# A nanobody against a yippee-like protein from grasses

The target was a yippee-like protein from the grass family, Poaceae, possibly a single domain of it. Its site combined an exposed loop with a neighbouring helix bearing aromatic and basic side chains.

Target sequence: MAAATTPEENAAAAAAVDAITETTNRFTVNTDAAGAGPLKLDDVDGNVYSCKRCGTLLAVADDIVSKSFHCKNGKAYLFDNVVNVTVGEKEDRMTITGMYSVSDIFCVGCGEIVGWKYEAAHERSQKYKEGKFVLERYQLLGAE

Starting nanobody: EVQLVESGGGLVQAGGSLRLSCVASGITISDNIMAWYRQPPGNERDWVATIGIKSPYYADSVKGRFTVSRDNAKNTLYLQMNSLEPEDTATYYCWDEYYGIWGQGTLVTVSS

Co-folded model of the target and the binder:
């Protein structure tokens, strides 16, 4: 019985790349069939967010909770769900909205840190963040 | 100047309804986490509701009675309060998480 670990689960990155490729092909095929003018980049990437370094699919626009998070490197987006990441050790983090337990998250395709996951929120008003993910906008390809 | 301005408070009978508004100026709130808090007389400020781009979240005490929403074209946050109870009497505040700013508050008094 095979016991997969996080590094070997990184083979899921190949499946995520296939999903991105299929999405791109769908948009390209539709544009070619229509005979319309040049395909806008926003149209091709409008529904997905991927790792800027390796192209691994990380999230979709429908899962965005907020585009108005801020990190050291600029804007960040809060998502209901993120895929194709590994989750680091929990650590406590105090912010202006209170104490959280968070884990850094890393792209499975390239190993780069791309954001964090909220494991727990101490303030009742912030518990909606539990289980949700922040991706740093600087790390992503995708629509603004 | 950057401001959040609440309105719509007043005196209402138990079982009644009110709609609060919070108009933002000097900032755009369309992509922000926004929230309503309330401070009952003599008590600490307490969380009521939060809204992201799409999804609302509510305190247990107001679920099913209150609805938070926004109109991004008007840069405005709303709180629809139905089936009001005397325990809902409080000053209601609008809050923007990204900017960390509060409105001045609007008083809601629910009489028996």
């Amino acid at each position: 019985m095979a016991a997969a670990t996080t590094p070997e689960e990184n083979a899921a990155a190949a499946a995520a790349v296939d999903a991105i490729t299929e999405t791109t092909n769908r948009f390209t095929v539709n544009t070619d069939a229509a005979g319309a003018g040049p395909l806008k980049l926003d149209d091709v990437d409008g529904n997905v967010y991927s790792c800027k370094r390796c192209g691994t699919l990380l999230a979709v626009a429908d899962d965005i909770v907020s585009k108005s998070f801020h990190c050291k490197n600029g804007k960040a987006y809060l998502f209901d769900n993120v895929v194709n990441v590994t989750v680091g050790e929990k650590e406590d983090r105090m912010t202006i909205t209170g104490m959280y337990s968070v884990s850094d998250i890393f792209c499975v395709g390239c190993g780069e840190i791309v954001g964090w996951k909220y494991e727990a929120a101490h303030e009742r008003s912030q518990k909606y963040k539990e289980g949700k993910f922040v991706l740093e906008r600087y790390q992503l390809l995708g629509a603004e | 100047e950057v401001q959040l301005v609440e309105s719509g408070g007043g005196l209402v009978q138990a079982g009644g309804s009110l709609r609060l508004s919070c108009v933002a100026s000097g900032i755009t709130i369309s992509d922000n986490i926004m929230a309503w808090y309330r401070q009952p007389p003599g008590n600490e400020r307490d969380w009521v509701a939060t809204i992201g781009i799409k999804s609302p979240y509510y305190a247990d005490s107001v679920k099913g009675r209150f609805t938070v929403s926004r109109d991004n074209a008007k840069n405005t946050l709303y709180l629809q309060m139905n089936s009001l109870e005397p325990e809902d009497t409080a000053t209601y505040y609008c809050w923007d998480e990204y900017y960390g700013i509060w409105g001045q508050g609007t008083l809601v008094t629910v009489s028996s």

Residues are numbered sequentially along each chain, without an antibody numbering scheme. All structures and outcomes here were computed from predicted interfaces, and none was measured.

At the start, binder Asp31 and Ile53 made main-chain hydrogen bonds with the target loop at Lys67 and Val65. Binder Ile33, Thr50 and Tyr57 gathered around Tyr128 of the target helix. Salt bridges joined binder Asp46, Lys54 and Glu97 to target Arg124, Asp62 and Lys129, respectively. Each candidate was made from the running best and compared with it.

## The target's helix and loop

The first candidate, Y57Q+E97D, ranked far worse than the starting design. Binder Tyr57 had rested against target Tyr128, while binder Glu97 had hydrogen-bonded to that tyrosine and paired with target Lys129. The candidate could not be placed reliably, so its contacts were unknown. Losing the ring or shortening the acid may each have contributed.

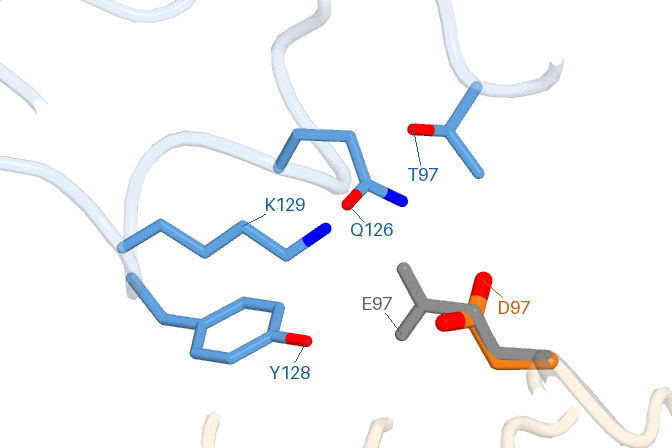
E97D overlaid on the earlier pose near target Thr97, Tyr128 and Lys129, with the old side chain gray, the new one orange and target residues blue. Here and below, any dashes link polar atoms that lie close in one sampled model; the text follows the consensus of the predictions, so the two can differ.

D31Y+K54N came out far behind in the prediction. Binder Asp31 had held target Ser66 to Ser68 through backbone hydrogen bonds, and binder Lys54 had paired with target Asp62. No dependable complex emerged. A bulky ring might have disturbed the backbone pairing, and neutral asparagine could not supply a salt bridge.

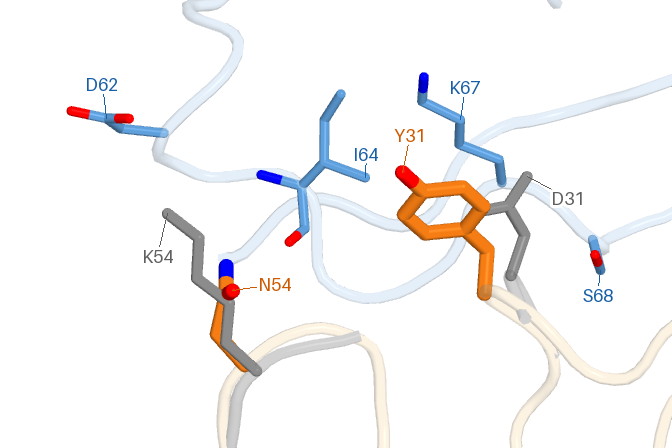
D31Y+K54N on the earlier pose, with target Asp62, Ile64, Lys67 and Ser68.

With Y57S+W95F, the nanobody was predicted to bind much more weakly. Binder Trp95 had only grazed target Thr97, whereas binder Tyr57 had lain against target Tyr128. Serine offers little surface to an aromatic neighbour, making it a plausible cause, but the binding geometry was uncertain and the replacements were not separated.

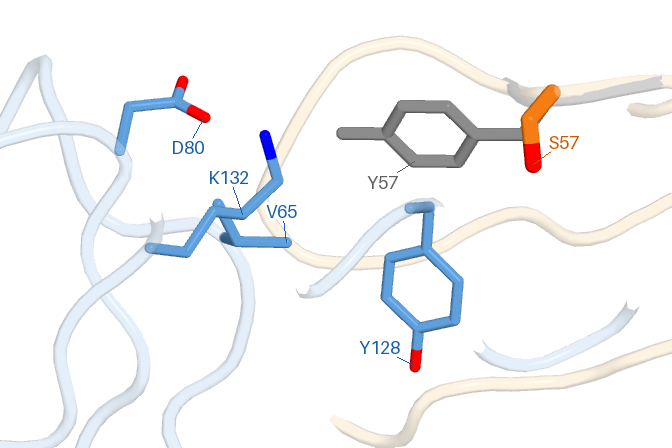
Y57S on the earlier pose, near target Val65, Tyr128 and Lys132.

D31N+I53L ranked far worse. Both original residues had bonded to the backbone of the target loop, and binder Ile53 had also nestled against target Ile64, Val65 and Ser66. The prediction settled on no clear arrangement. Removing a charge or moving a side-chain branch may have upset this close fit, although the old contacts did not reveal which.

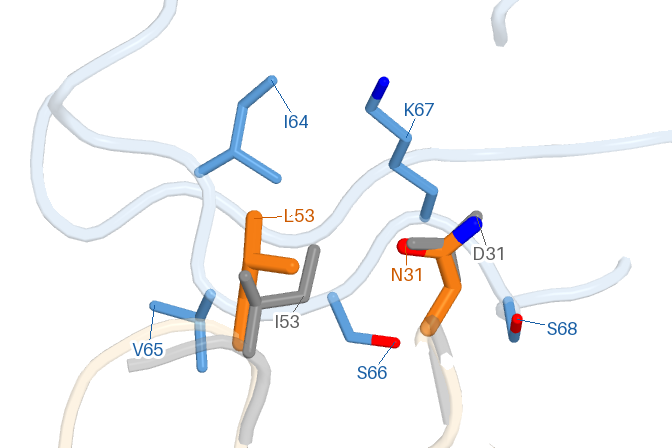
D31N+I53L on the earlier pose, along target Ile64 to Ser68.

The single replacement K54H was expected to give a much weaker binder. Binder Lys54 had reached both the carboxylate and the backbone of target Asp62. Histidine is shorter and mostly uncharged, which could explain why no convincing complex formed in the model. The starting design remained the running best.

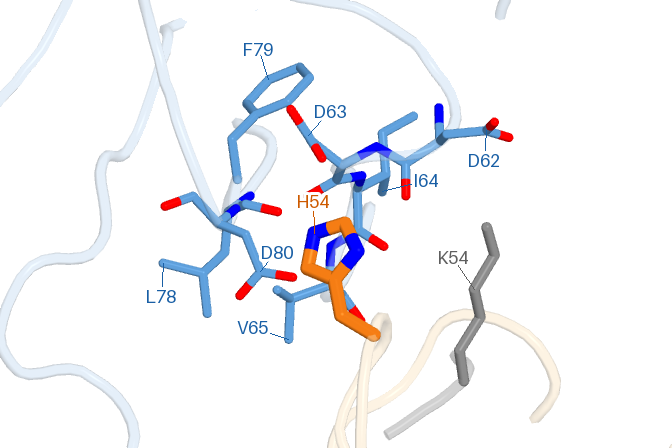
K54H on the earlier pose, near target Asp62, Asp63 and Asp80.

## CDR1 and the surface around target Tyr128

T28D+I33L came out far ahead in the prediction and became the running best. Binder position 28 had no lasting contact before or after. Binder Leu33 kept the packing against target Ser66 and Tyr128 and also reached Phe69, suggesting that its branching suited this aromatic surface, though its effect was not isolated. Elsewhere, binder Tyr98 gained a backbone hydrogen bond with target His70. The hydrogen bonds from binder Asp31 to target Ser68 and binder Glu97 to target Tyr128 disappeared, as did the contact of binder Trp47 with target Arg124.

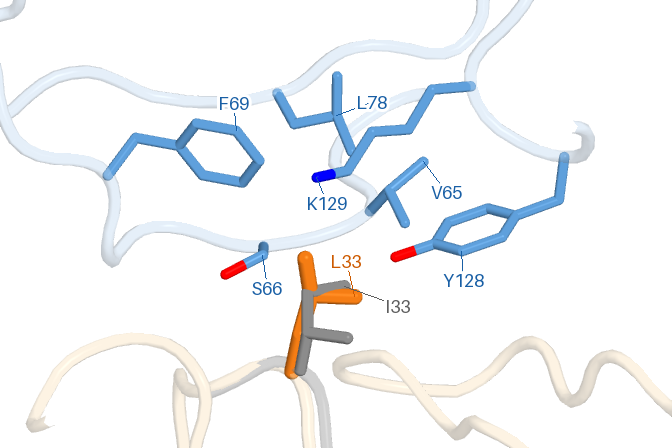
I33L among target Ser66, Phe69, Leu78 and Tyr128.

L33K+E97D ranked far worse than this new running best. Binder Leu33 had touched target Phe69 and Tyr128, and binder Glu97 had paired with target Lys129. Burying a lysine among rings could be costly, and aspartate might fall short of its partner, but there was no trustworthy structure in which to check either idea.

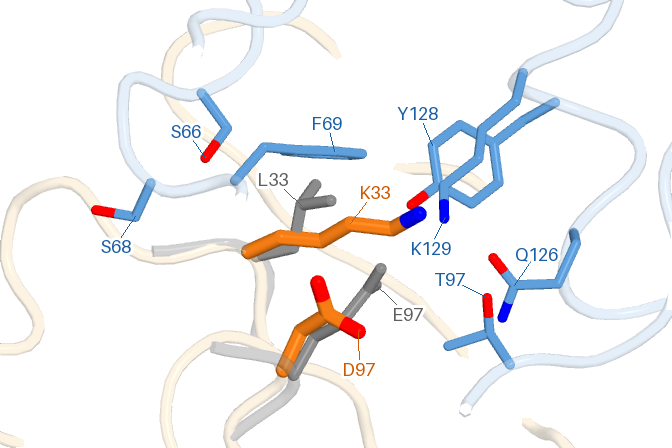
L33K+E97D on the earlier pose, with target Phe69, Tyr128 and Lys129.

For T50V+E97W, much weaker binding was predicted. Binder Thr50 had adjoined target Tyr128, and binder Glu97 had met target Thr97 and Lys129. Valine preserved size while removing a hydroxyl, whereas tryptophan removed the charge and added considerable bulk. The latter seemed more disruptive, although the candidate's placement stayed unresolved.

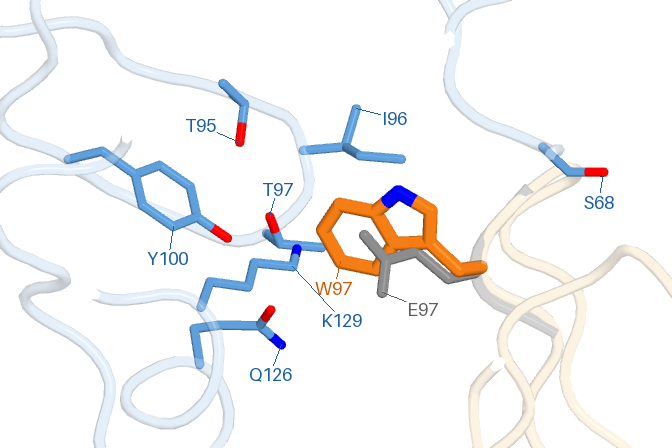
E97W on the earlier pose, near target Ile96, Thr97 and Lys129.

M34V ranked better and was carried forward alongside T28D+I33L. Neither methionine nor valine at binder position 34 touched the target consistently, so contacts did not explain the gain. This side chain usually points into a nanobody's core, and valine may have helped position CDR1 from within.

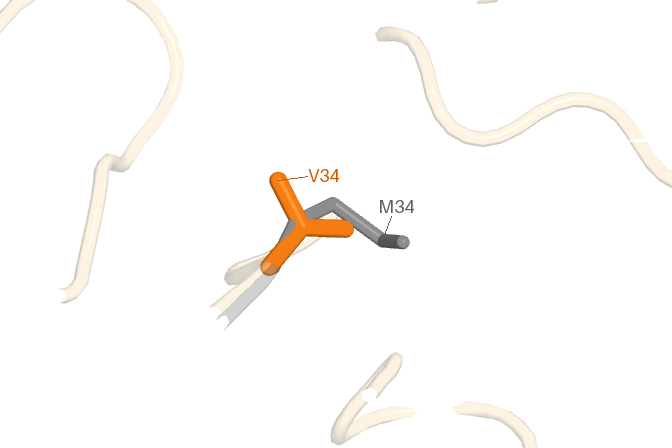
M34V in the binder, with no target residue close enough to be drawn.

## CDR2 and its neighbours

T50N+Y57Q fell far behind the running best in the prediction. Binder Thr50 and Tyr57 had both leaned on target Tyr128, and by then Tyr57 also touched target Lys132. No reliable binding mode was found. Polar amides were probably poor substitutes against an aromatic ring and a lysine's hydrocarbon stem.

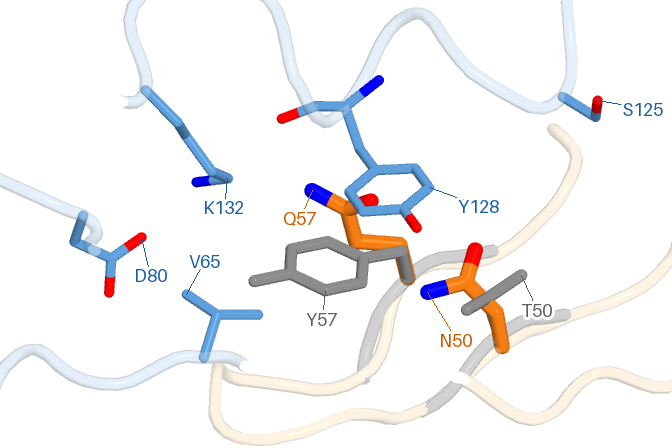
T50N+Y57Q on the earlier pose, near target Ser125, Tyr128 and Lys132.

I53D was predicted to bind far more weakly. Binder Ile53 had covered target Val65, Ser66 and Lys67 while pairing its backbone with that of Val65. The new contacts could not be established, but aspartate plausibly removed nonpolar cover and introduced a charge that was costly to withdraw from water.

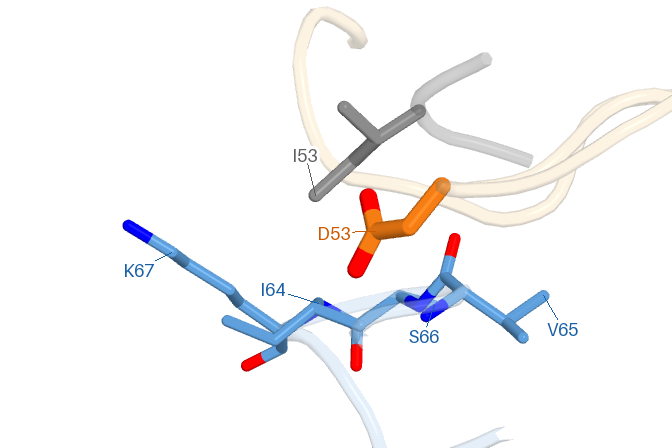
I53D on the earlier pose, beside target Ile64 to Lys67.

The candidate Y57H+E97D ranked far worse. Binder Tyr57 had contacted target Tyr128 and Lys132, and binder Glu97 had retained its salt bridge to target Lys129. Although histidine kept a ring, the complex was poorly defined. Every candidate containing E97D fared badly, hinting that reach mattered, but each also carried another replacement.

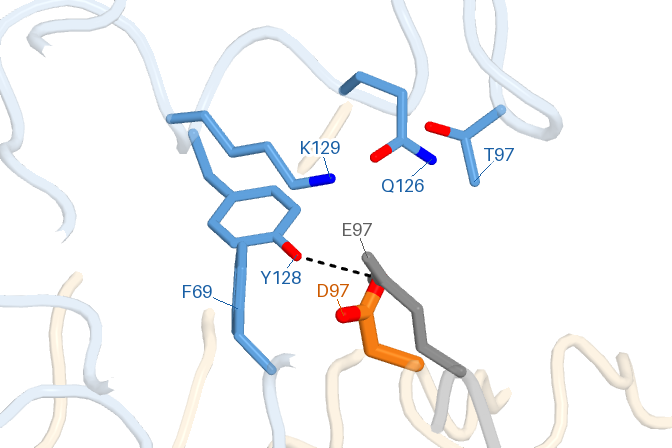
E97D with target Phe69, Thr97, Tyr128 and Lys129.

L33F+S55H was expected to be a much weaker binder. Binder Ser55 had made no persistent contact, while binder Leu33 had fitted against target Ser66, Phe69 and Tyr128. A rigid phenyl ring may have crowded that space. Without a credible model of the complex, however, a cost from the histidine could not be excluded.

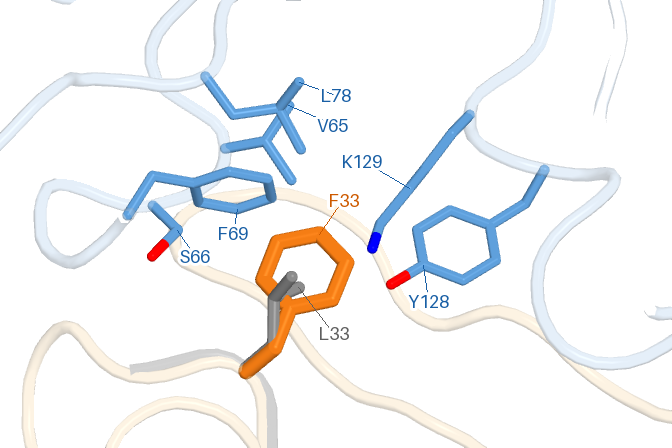
L33F on the earlier pose, among target Ser66, Phe69 and Tyr128.

## CDR1 and CDR3 along the target loop

N32D+G100N was predicted to bind more tightly and became the running best. Binder Asp32 retained the hydrogen bond to target Ser68 and also packed against it. Binder Asn100 touched target Ile96, where glycine had made no stable contact. The nanobody shifted on the target as well, so the gain could have reflected either replacement or the adjusted fit.

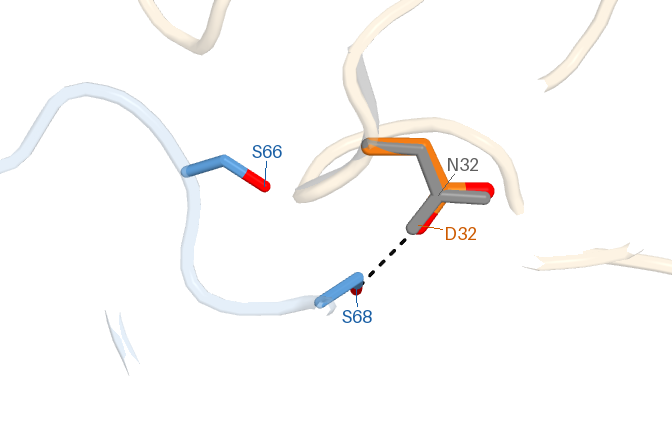
N32D beside target Ser66 and Ser68.

Y57F+Y98L came out behind in the prediction. Binder Phe57 preserved the tyrosine's contacts with target Val65, Tyr128 and Lys132. Binder Leu98 still touched target Ser68 and His70, but lost Phe69, Lys75 and the backbone hydrogen bond with His70. This pattern suggested that the broad ring at position 98 was useful, although Y98L was never tried alone.

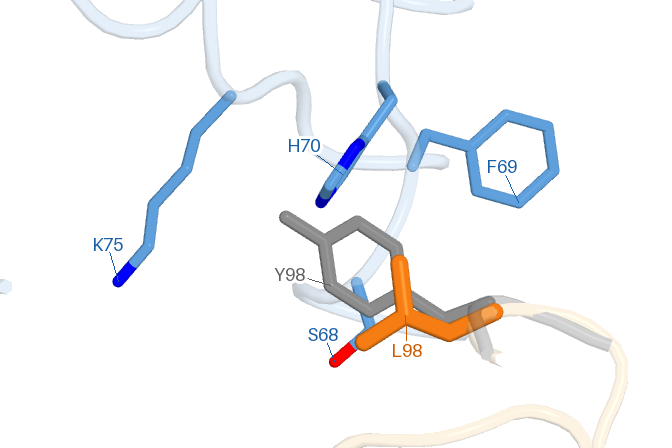
Y98L against target Ser68, Phe69, His70 and Lys75.

L33M ranked about level with the running best and was not kept. Binder Met33 maintained the contacts with target Ser66, Phe69 and Tyr128 and added Val65. Meanwhile, binder Tyr57 lost its contact with that valine, and binder Tyr37 gained a hydrogen bond to target Ser125. Flexible methionine apparently fitted the space without a net advantage.

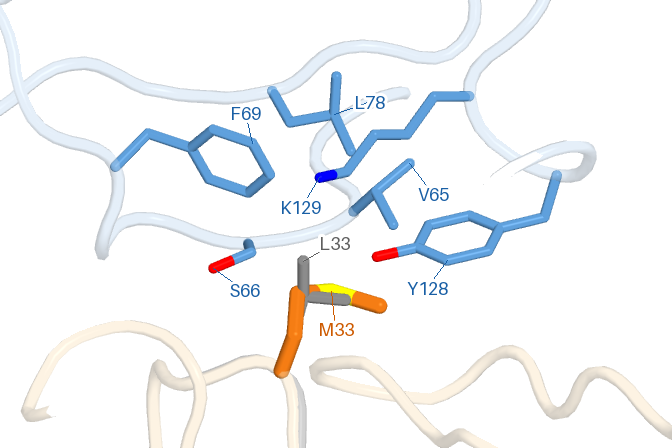
L33M among target Val65, Ser66, Phe69 and Tyr128.

## The interface as a whole

The best design overall carried T28D+N32D+I33L+M34V+G100N. It ranked far better than the start, and its interface was predicted with confidence.

Final sequence: EVQLVESGGGLVQAGGSLRLSCVASGIDISDDLVAWYRQPPGNERDWVATIGIKSPYYADSVKGRFTVSRDNAKNTLYLQMNSLEPEDTATYYCWDEYYNIWGQGTLVTVSS

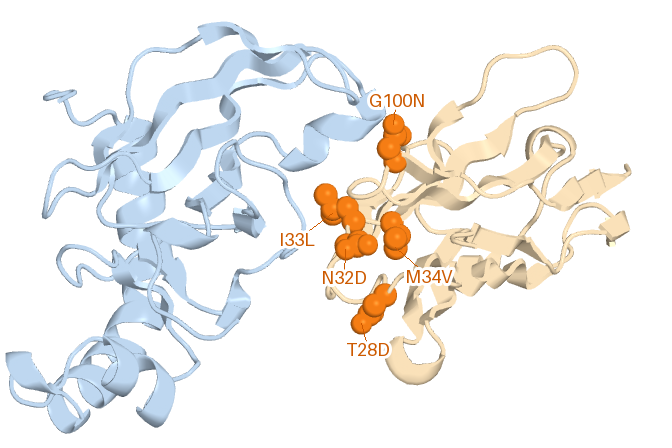
The final complex, with the target pale blue, the binder pale orange and side chains differing from the start shown as orange spheres.

The predictions favored a binder that followed the target loop from Val65 to His70 while surrounding target Tyr128. Along the loop, this meant binder Asp31 and nonpolar Ile53 for backbone pairing, a small hydrogen-bonding residue such as Asp32, and the broad ring of Tyr98. Around the target tyrosine, it meant leucine or methionine at binder position 33, compact Thr50 and an aromatic ring such as Tyr57. Binder Glu97 supplied a long acidic side chain for target Lys129, binder Trp95 and Asn100 met target Thr97 and Ile96, and binder Val34 seemed to help indirectly.

The clearest things to avoid in the binder were aspartate at 53 and histidine in place of Lys54, even though the lysine's salt bridge was absent from the final interface. With less certainty, because the replacements came in pairs, the predictions also disfavored lysine or phenylalanine at 33, smaller polar residues at 57, a shorter or bulkier side chain at 97, and loss of the ring at 98.